Q: The target is a helix-turn-helix conjugative transposon-like domain-containing protein from Paenibacillus: MEAEGTRNPEGISHQFVETVKKAQNGDKASMEDILSLFSVDIEYLSKFIMLPREEAIQTLKIELMNIVYQDL

The starting binder is a nanobody: EVQLVESGGGLVQPGGSLTLSCAASGSILGILIMAWYRQAPGKKRELVAYITYSGITNYMDSVKGRFTISRDNAKNSVYLQMNSLRAEDTAVYYCAALLFSGGPYGEPHWGQGTLVTVSS

Where do they meet?

A: Mostly along target helices. Numbering each chain sequentially, the binder's L32 and I33 in CDR1 meet a hydrophobic patch around target L60. Its T52, Y53 and S54 in CDR2 hydrogen-bond to target E63, while CDR3 covers target F38, L45 and F48. All structures and binding outcomes here are computed, and none is measured.

Q: What do the binder replacements Y53→N and L99→M do in the opening round?

A: The variant performs about level with the start in silico, so the start remains the running best. N53 keeps the backbone hydrogen bond to target E63 but loses the tyrosine's packing and its bond to target D71. Binder Y37 gains a hydrogen bond to the backbone of target F48, which may compensate.

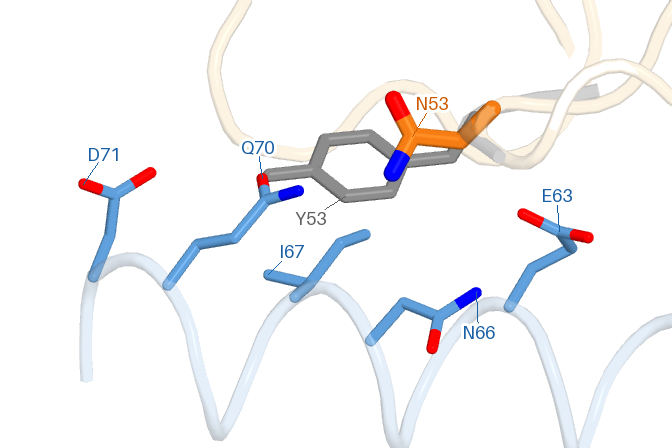
Y53→N beside target E63, I67 and D71, with the old side chain gray, the new one orange and target residues blue. These views use one predicted model apiece and draw its polar contacts as dashes; the discussion ignores those that don't recur across predictions.

Q: What about L32→F with Y105→F?

A: They are predicted to impair binding. Binder L32 nestles among target L60, E63, L64 and I67, whereas Y105 in CDR3 only brushes target D41. The variant has no reliable pose, so the cause is uncertain.

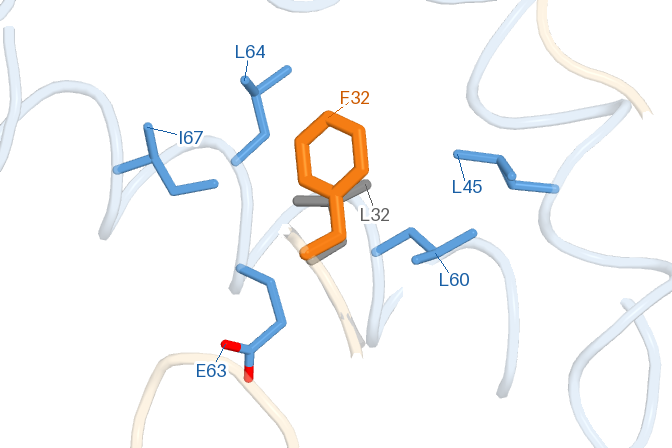
L32→F overlaid on the earlier pose, near target L60, L64 and I67.

Q: And L32→K with F100→M?

A: This pair underperforms in silico. Its placement is uncertain, but lysine would bring a charge into a largely hydrophobic patch, and methionine removes the CDR3 ring lying against target F38 and L64.

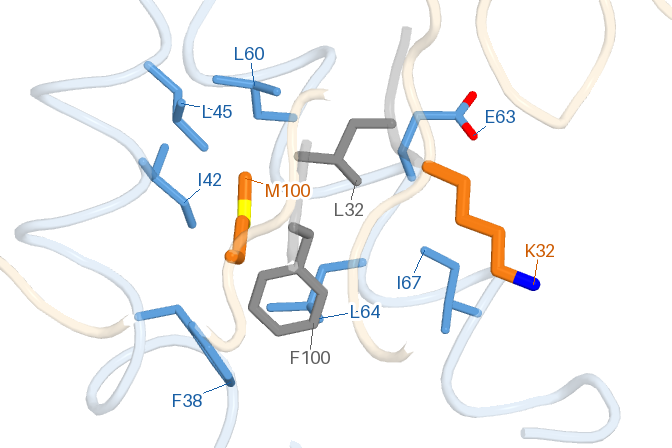
F100→M and L32→K with target F38, L60 and L64.

Q: How do G102→H and P104→A fare?

A: They outperform the start in silico by a wide margin and are carried forward in the new running best. Neither new CDR3 residue touches the target steadily; the proline only grazed target R7. Elsewhere, binder L29 gains target L72, P108 gains target Y44, and Y37 bonds to the backbone of target F48, while F100 leaves target L64. Replacing glycine and proline changes backbone freedom, so the loop may settle differently, but neither replacement can be credited alone.

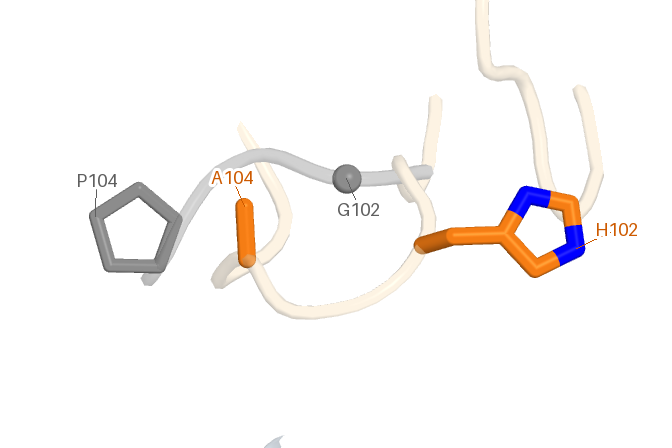
P104→A and G102→H, with the old binder overlaid on the new pose and no target residue close enough to draw.

Q: What follows from L29→F and Y53→R?

A: They are predicted to impair binding greatly. In CDR1, F29 still meets target L72. R53 trades the tyrosine's broad packing for a salt bridge with target D71, the pose shifts, and binder L32 loses target L64. Pairing charges apparently does not offset the other changes.

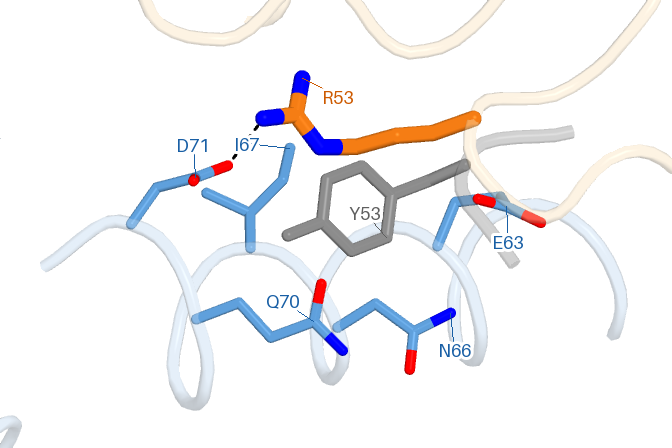
Y53→R with target E63, Q70 and D71.

Q: Suppose a round combines I33→L, Y53→D and L98→D?

A: It underperforms badly in silico, without a dependable pose. Binder L98 in CDR3 ordinarily rests against target L45, F48 and I49, where burying a charge is probably costly. D53 might also repel the target's acidic E63 and D71.

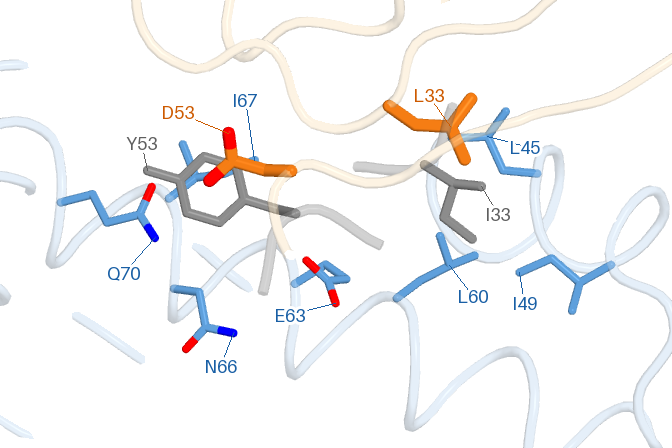
Y53→D and I33→L with target I49, L60 and E63.

Q: What about Y53→K, S54→N and G106→I?

A: Together they are predicted to impair binding severely, and the geometry is unresolved. Asparagine may not reproduce the serine's hydrogen bonding to target E63, and isoleucine adds bulk where CDR3 skims target D41, Y44 and L45.

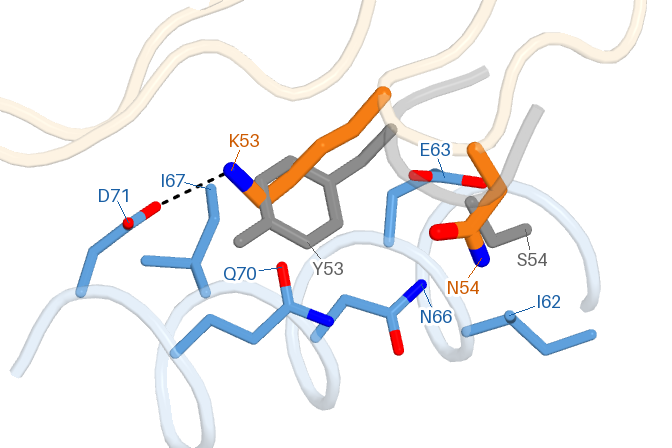
Y53→K and S54→N with target E63, N66 and D71.

Q: And L32→F with F100→L?

A: The variant underperforms the running best in silico. F32 keeps the leucine's partners and adds target L45, while L100 keeps target F38 but loses D41. Binder L29 and P108 part from target L72 and Y44, respectively, so extra local contact may come at a cost elsewhere.

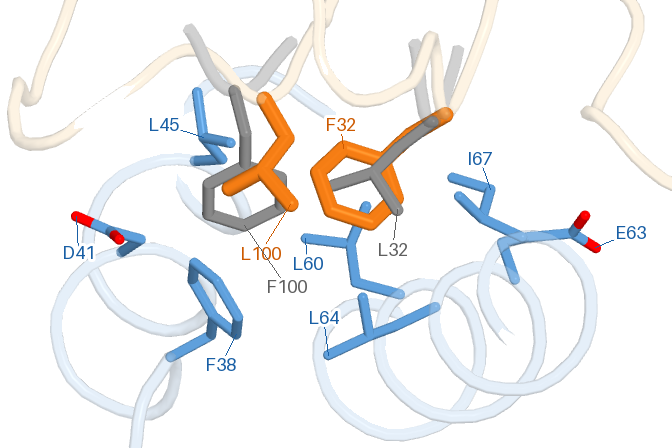
L32→F and F100→L with target F38, L45 and L64.

Q: How does I33→L do alongside Y53→N?

A: The pair underperforms heavily in silico. L33 retains target I49 but loses L60, and N53 gives up the ring's packing along the helix. Since Y53→N was tolerated in another combination, its cost may depend on the surrounding sequence.

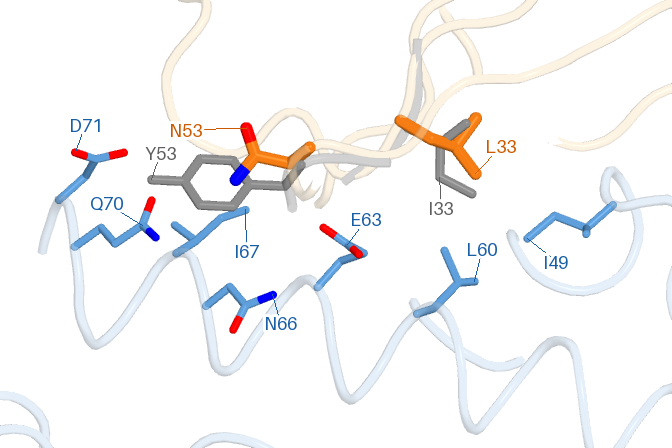
Y53→N and I33→L with target I49, L60 and E63.

Q: What happens with I33→Y, Y53→R and L99→M?

A: They are predicted to impair binding sharply. No trustworthy pose emerges, though tyrosine may be too large for the isoleucine's place against target I49 and L60. Binder L99 has only glancing contact with target L45 to lose.

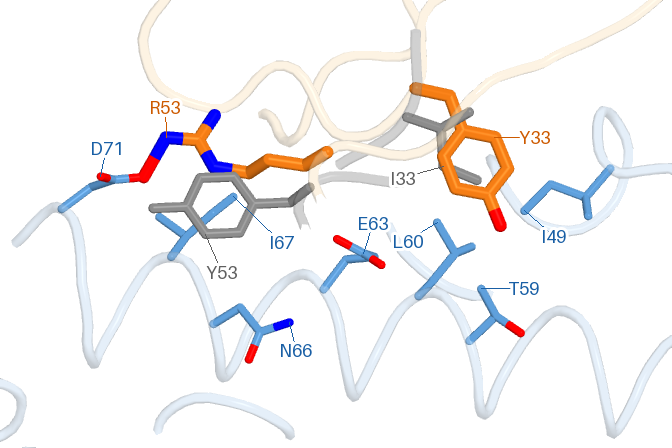
Y53→R and I33→Y with target I49, L60 and D71.

Q: And L29→V with Y53→N?

A: In silico, this round underperforms by a large margin. The shorter V29 no longer holds target L72. N53 finds a hydrogen bond to target Q70 but lacks the tyrosine's packing, so weakening both neighbouring contacts may be too much.

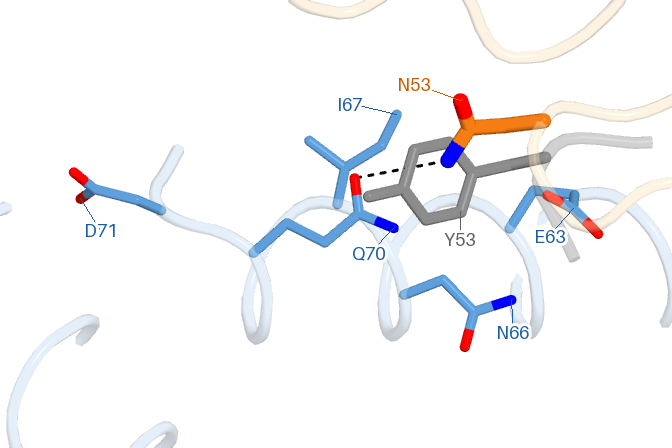
Y53→N with target E63, Q70 and D71.

Q: What do L32→I and Y53→W give?

A: A variant that underperforms greatly in silico and cannot be placed with confidence. Isoleucine branches differently against the patch around target L64, and tryptophan is bulkier and lacks the tyrosine's hydroxyl. Shape may matter here beyond chemical class.

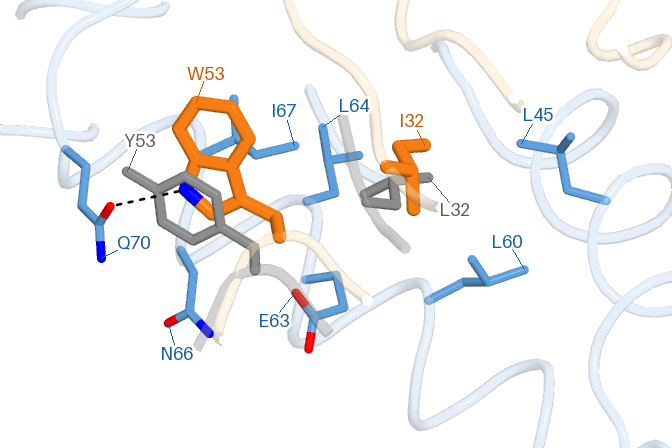
Y53→W and L32→I with target E63, L64 and I67.

Q: What about I31→W and I56→Y?

A: These are predicted to impair binding strongly. I31 in CDR1 only brushes target I67, as I56 in CDR2 does target E63. Those light contacts do not explain the loss, and the new pose is uncertain.

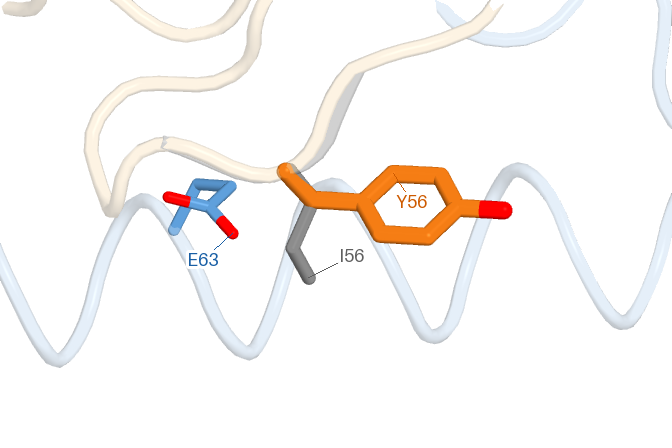
I56→Y overlaid on the earlier pose, beside target E63.

Q: And S54→G with F100→W?

A: The combination underperforms severely in silico, with no reliable arrangement. Glycine removes a hydroxyl suited to target E63, while tryptophan may crowd target F38 and D41. Either could be responsible.

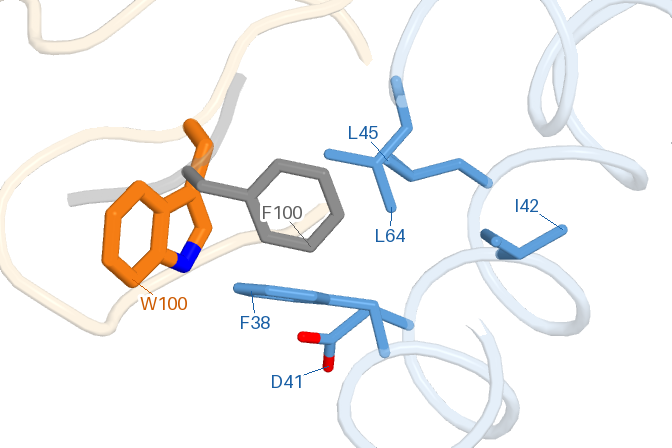
F100→W with target F38, D41 and L45.

Q: How do Y50→F, S54→N and L98→F fare?

A: They are predicted to impair binding greatly. Y50 in CDR2 hardly reaches target L51, but S54 bonds to target E63, and L98 fits against target L45, F48 and I49. Larger residues might disturb both fits, though no firm pose confirms it.

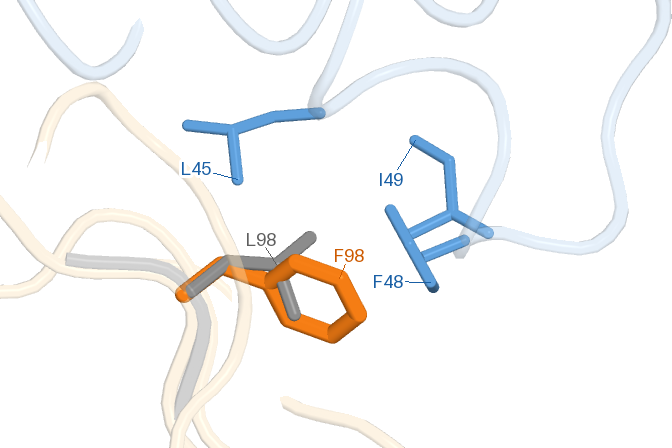
L98→F overlaid on the earlier pose, near target L45, F48 and I49.

Q: What about F100→L, Y105→H and P108→A?

A: These CDR3 replacements are predicted to improve binding, and all enter the running best. L100 keeps target F38 but drops D41, A108 keeps target F48 but drops Y44, and H105 still grazes target D41. Smaller side chains may let the loop sit more comfortably, but the contacts do not explain the gain. F100→L also appeared in a losing pair, so it earns no separate credit.

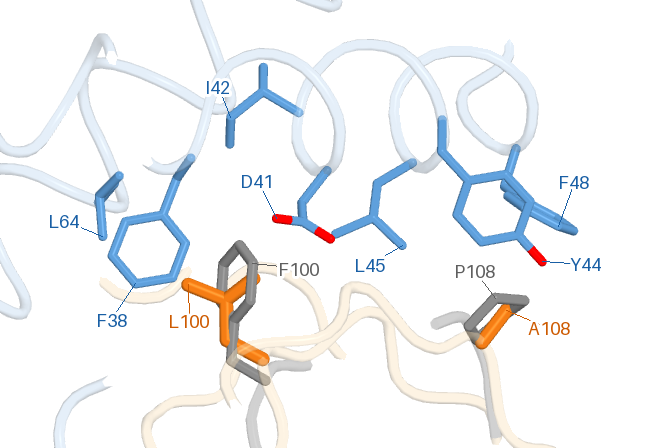
F100→L and P108→A with target F38, Y44 and F48.

Q: And A104→G with G106→Y?

A: They underperform the new running best by a wide margin in silico. G104 gives up the alanine's packing on target F38. Y106 lies against target L37 and F38 but loses the glycine's backbone hydrogen bond to target D41. The pose shifts, perhaps to accommodate the ring, and binder Y53 loses target Q70.

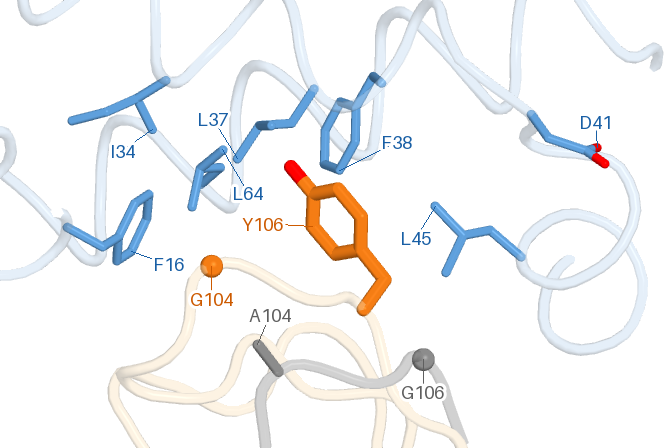
G106→Y and A104→G with target L37, F38 and D41.

Q: What do H102→P and H105→Y do?

A: They are predicted to impair binding. Y105 settles against target F38 and D41, but P102 loses a faint contact with target I12. Binder A104 and L29 also leave target F38 and L72, respectively. The tyrosine may displace A104, or the proline may constrain the loop.

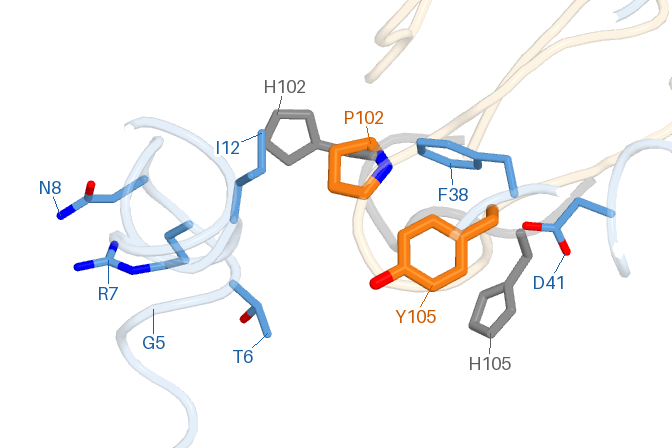
H105→Y and H102→P with target I12, F38 and D41.

Q: And I33→V, L99→M and L100→V?

A: This round underperforms in silico. The shorter V33 scarcely reaches target I49 and L60, M99 stays marginal, and V100 keeps target F38 while adding D41. Binder L32, L98 and A104 each lose some packing, which suggests a looser fit.

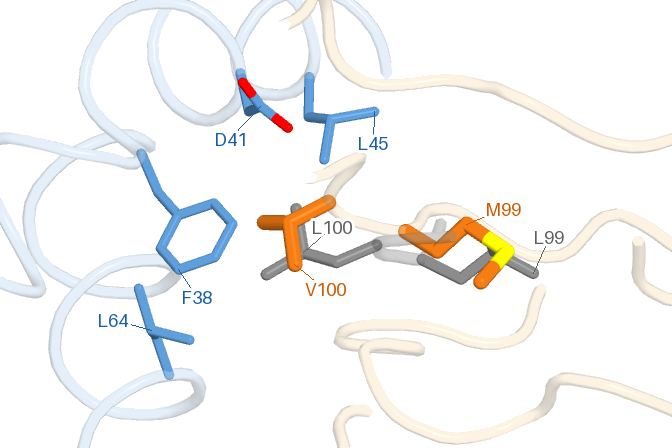
L100→V and L99→M with target F38, D41 and L45.

Q: Which design ranks best overall?

A: The one carrying F100→L, G102→H, P104→A, Y105→H and P108→A: EVQLVESGGGLVQPGGSLTLSCAASGSILGILIMAWYRQAPGKKRELVAYITYSGITNYMDSVKGRFTISRDNAKNSVYLQMNSLRAEDTAVYYCAALLLSHGAHGEAHWGQGTLVTVSS

It far outperforms the start in silico, with moderate confidence in its predicted interface.

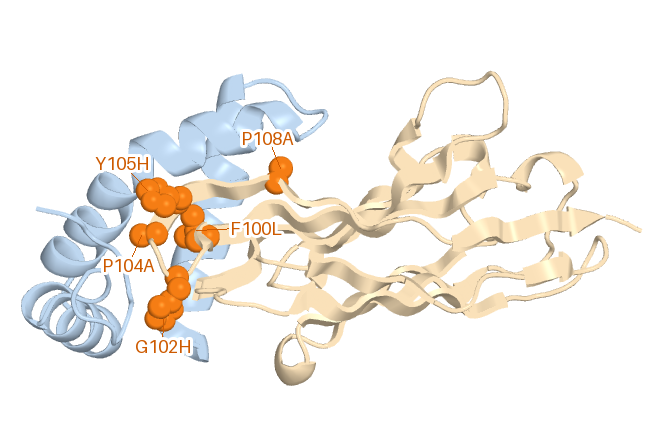
The final complex, with the target pale blue, the binder pale orange and side chains differing from the start as orange spheres.

Q: So what does this target want from a binder?

A: The predictions favor medium-sized aliphatic side chains on its hydrophobic surface: binder L32 against target L60, L64 and I67, I33 against target I49 and L60, L98 against target L45, F48 and I49, and L29 against target F38 and L72. Target E63 suits hydrogen bonds from binder T52, S54 and the Y53 backbone, with the tyrosine lying along the helix and bonding to target D71.

In CDR3, they favor a compact set alongside H102 and H105: L100 and A104 on target F38, A108 on target F48, and G106 offering its backbone to target D41. They disfavor combinations that put charges at binder positions 32, 53 or 98, add bulk at 32, 33, 98 or 106, shorten 29 or 33, or replace S54. Because every round changes several residues, each preference is an inference from combinations.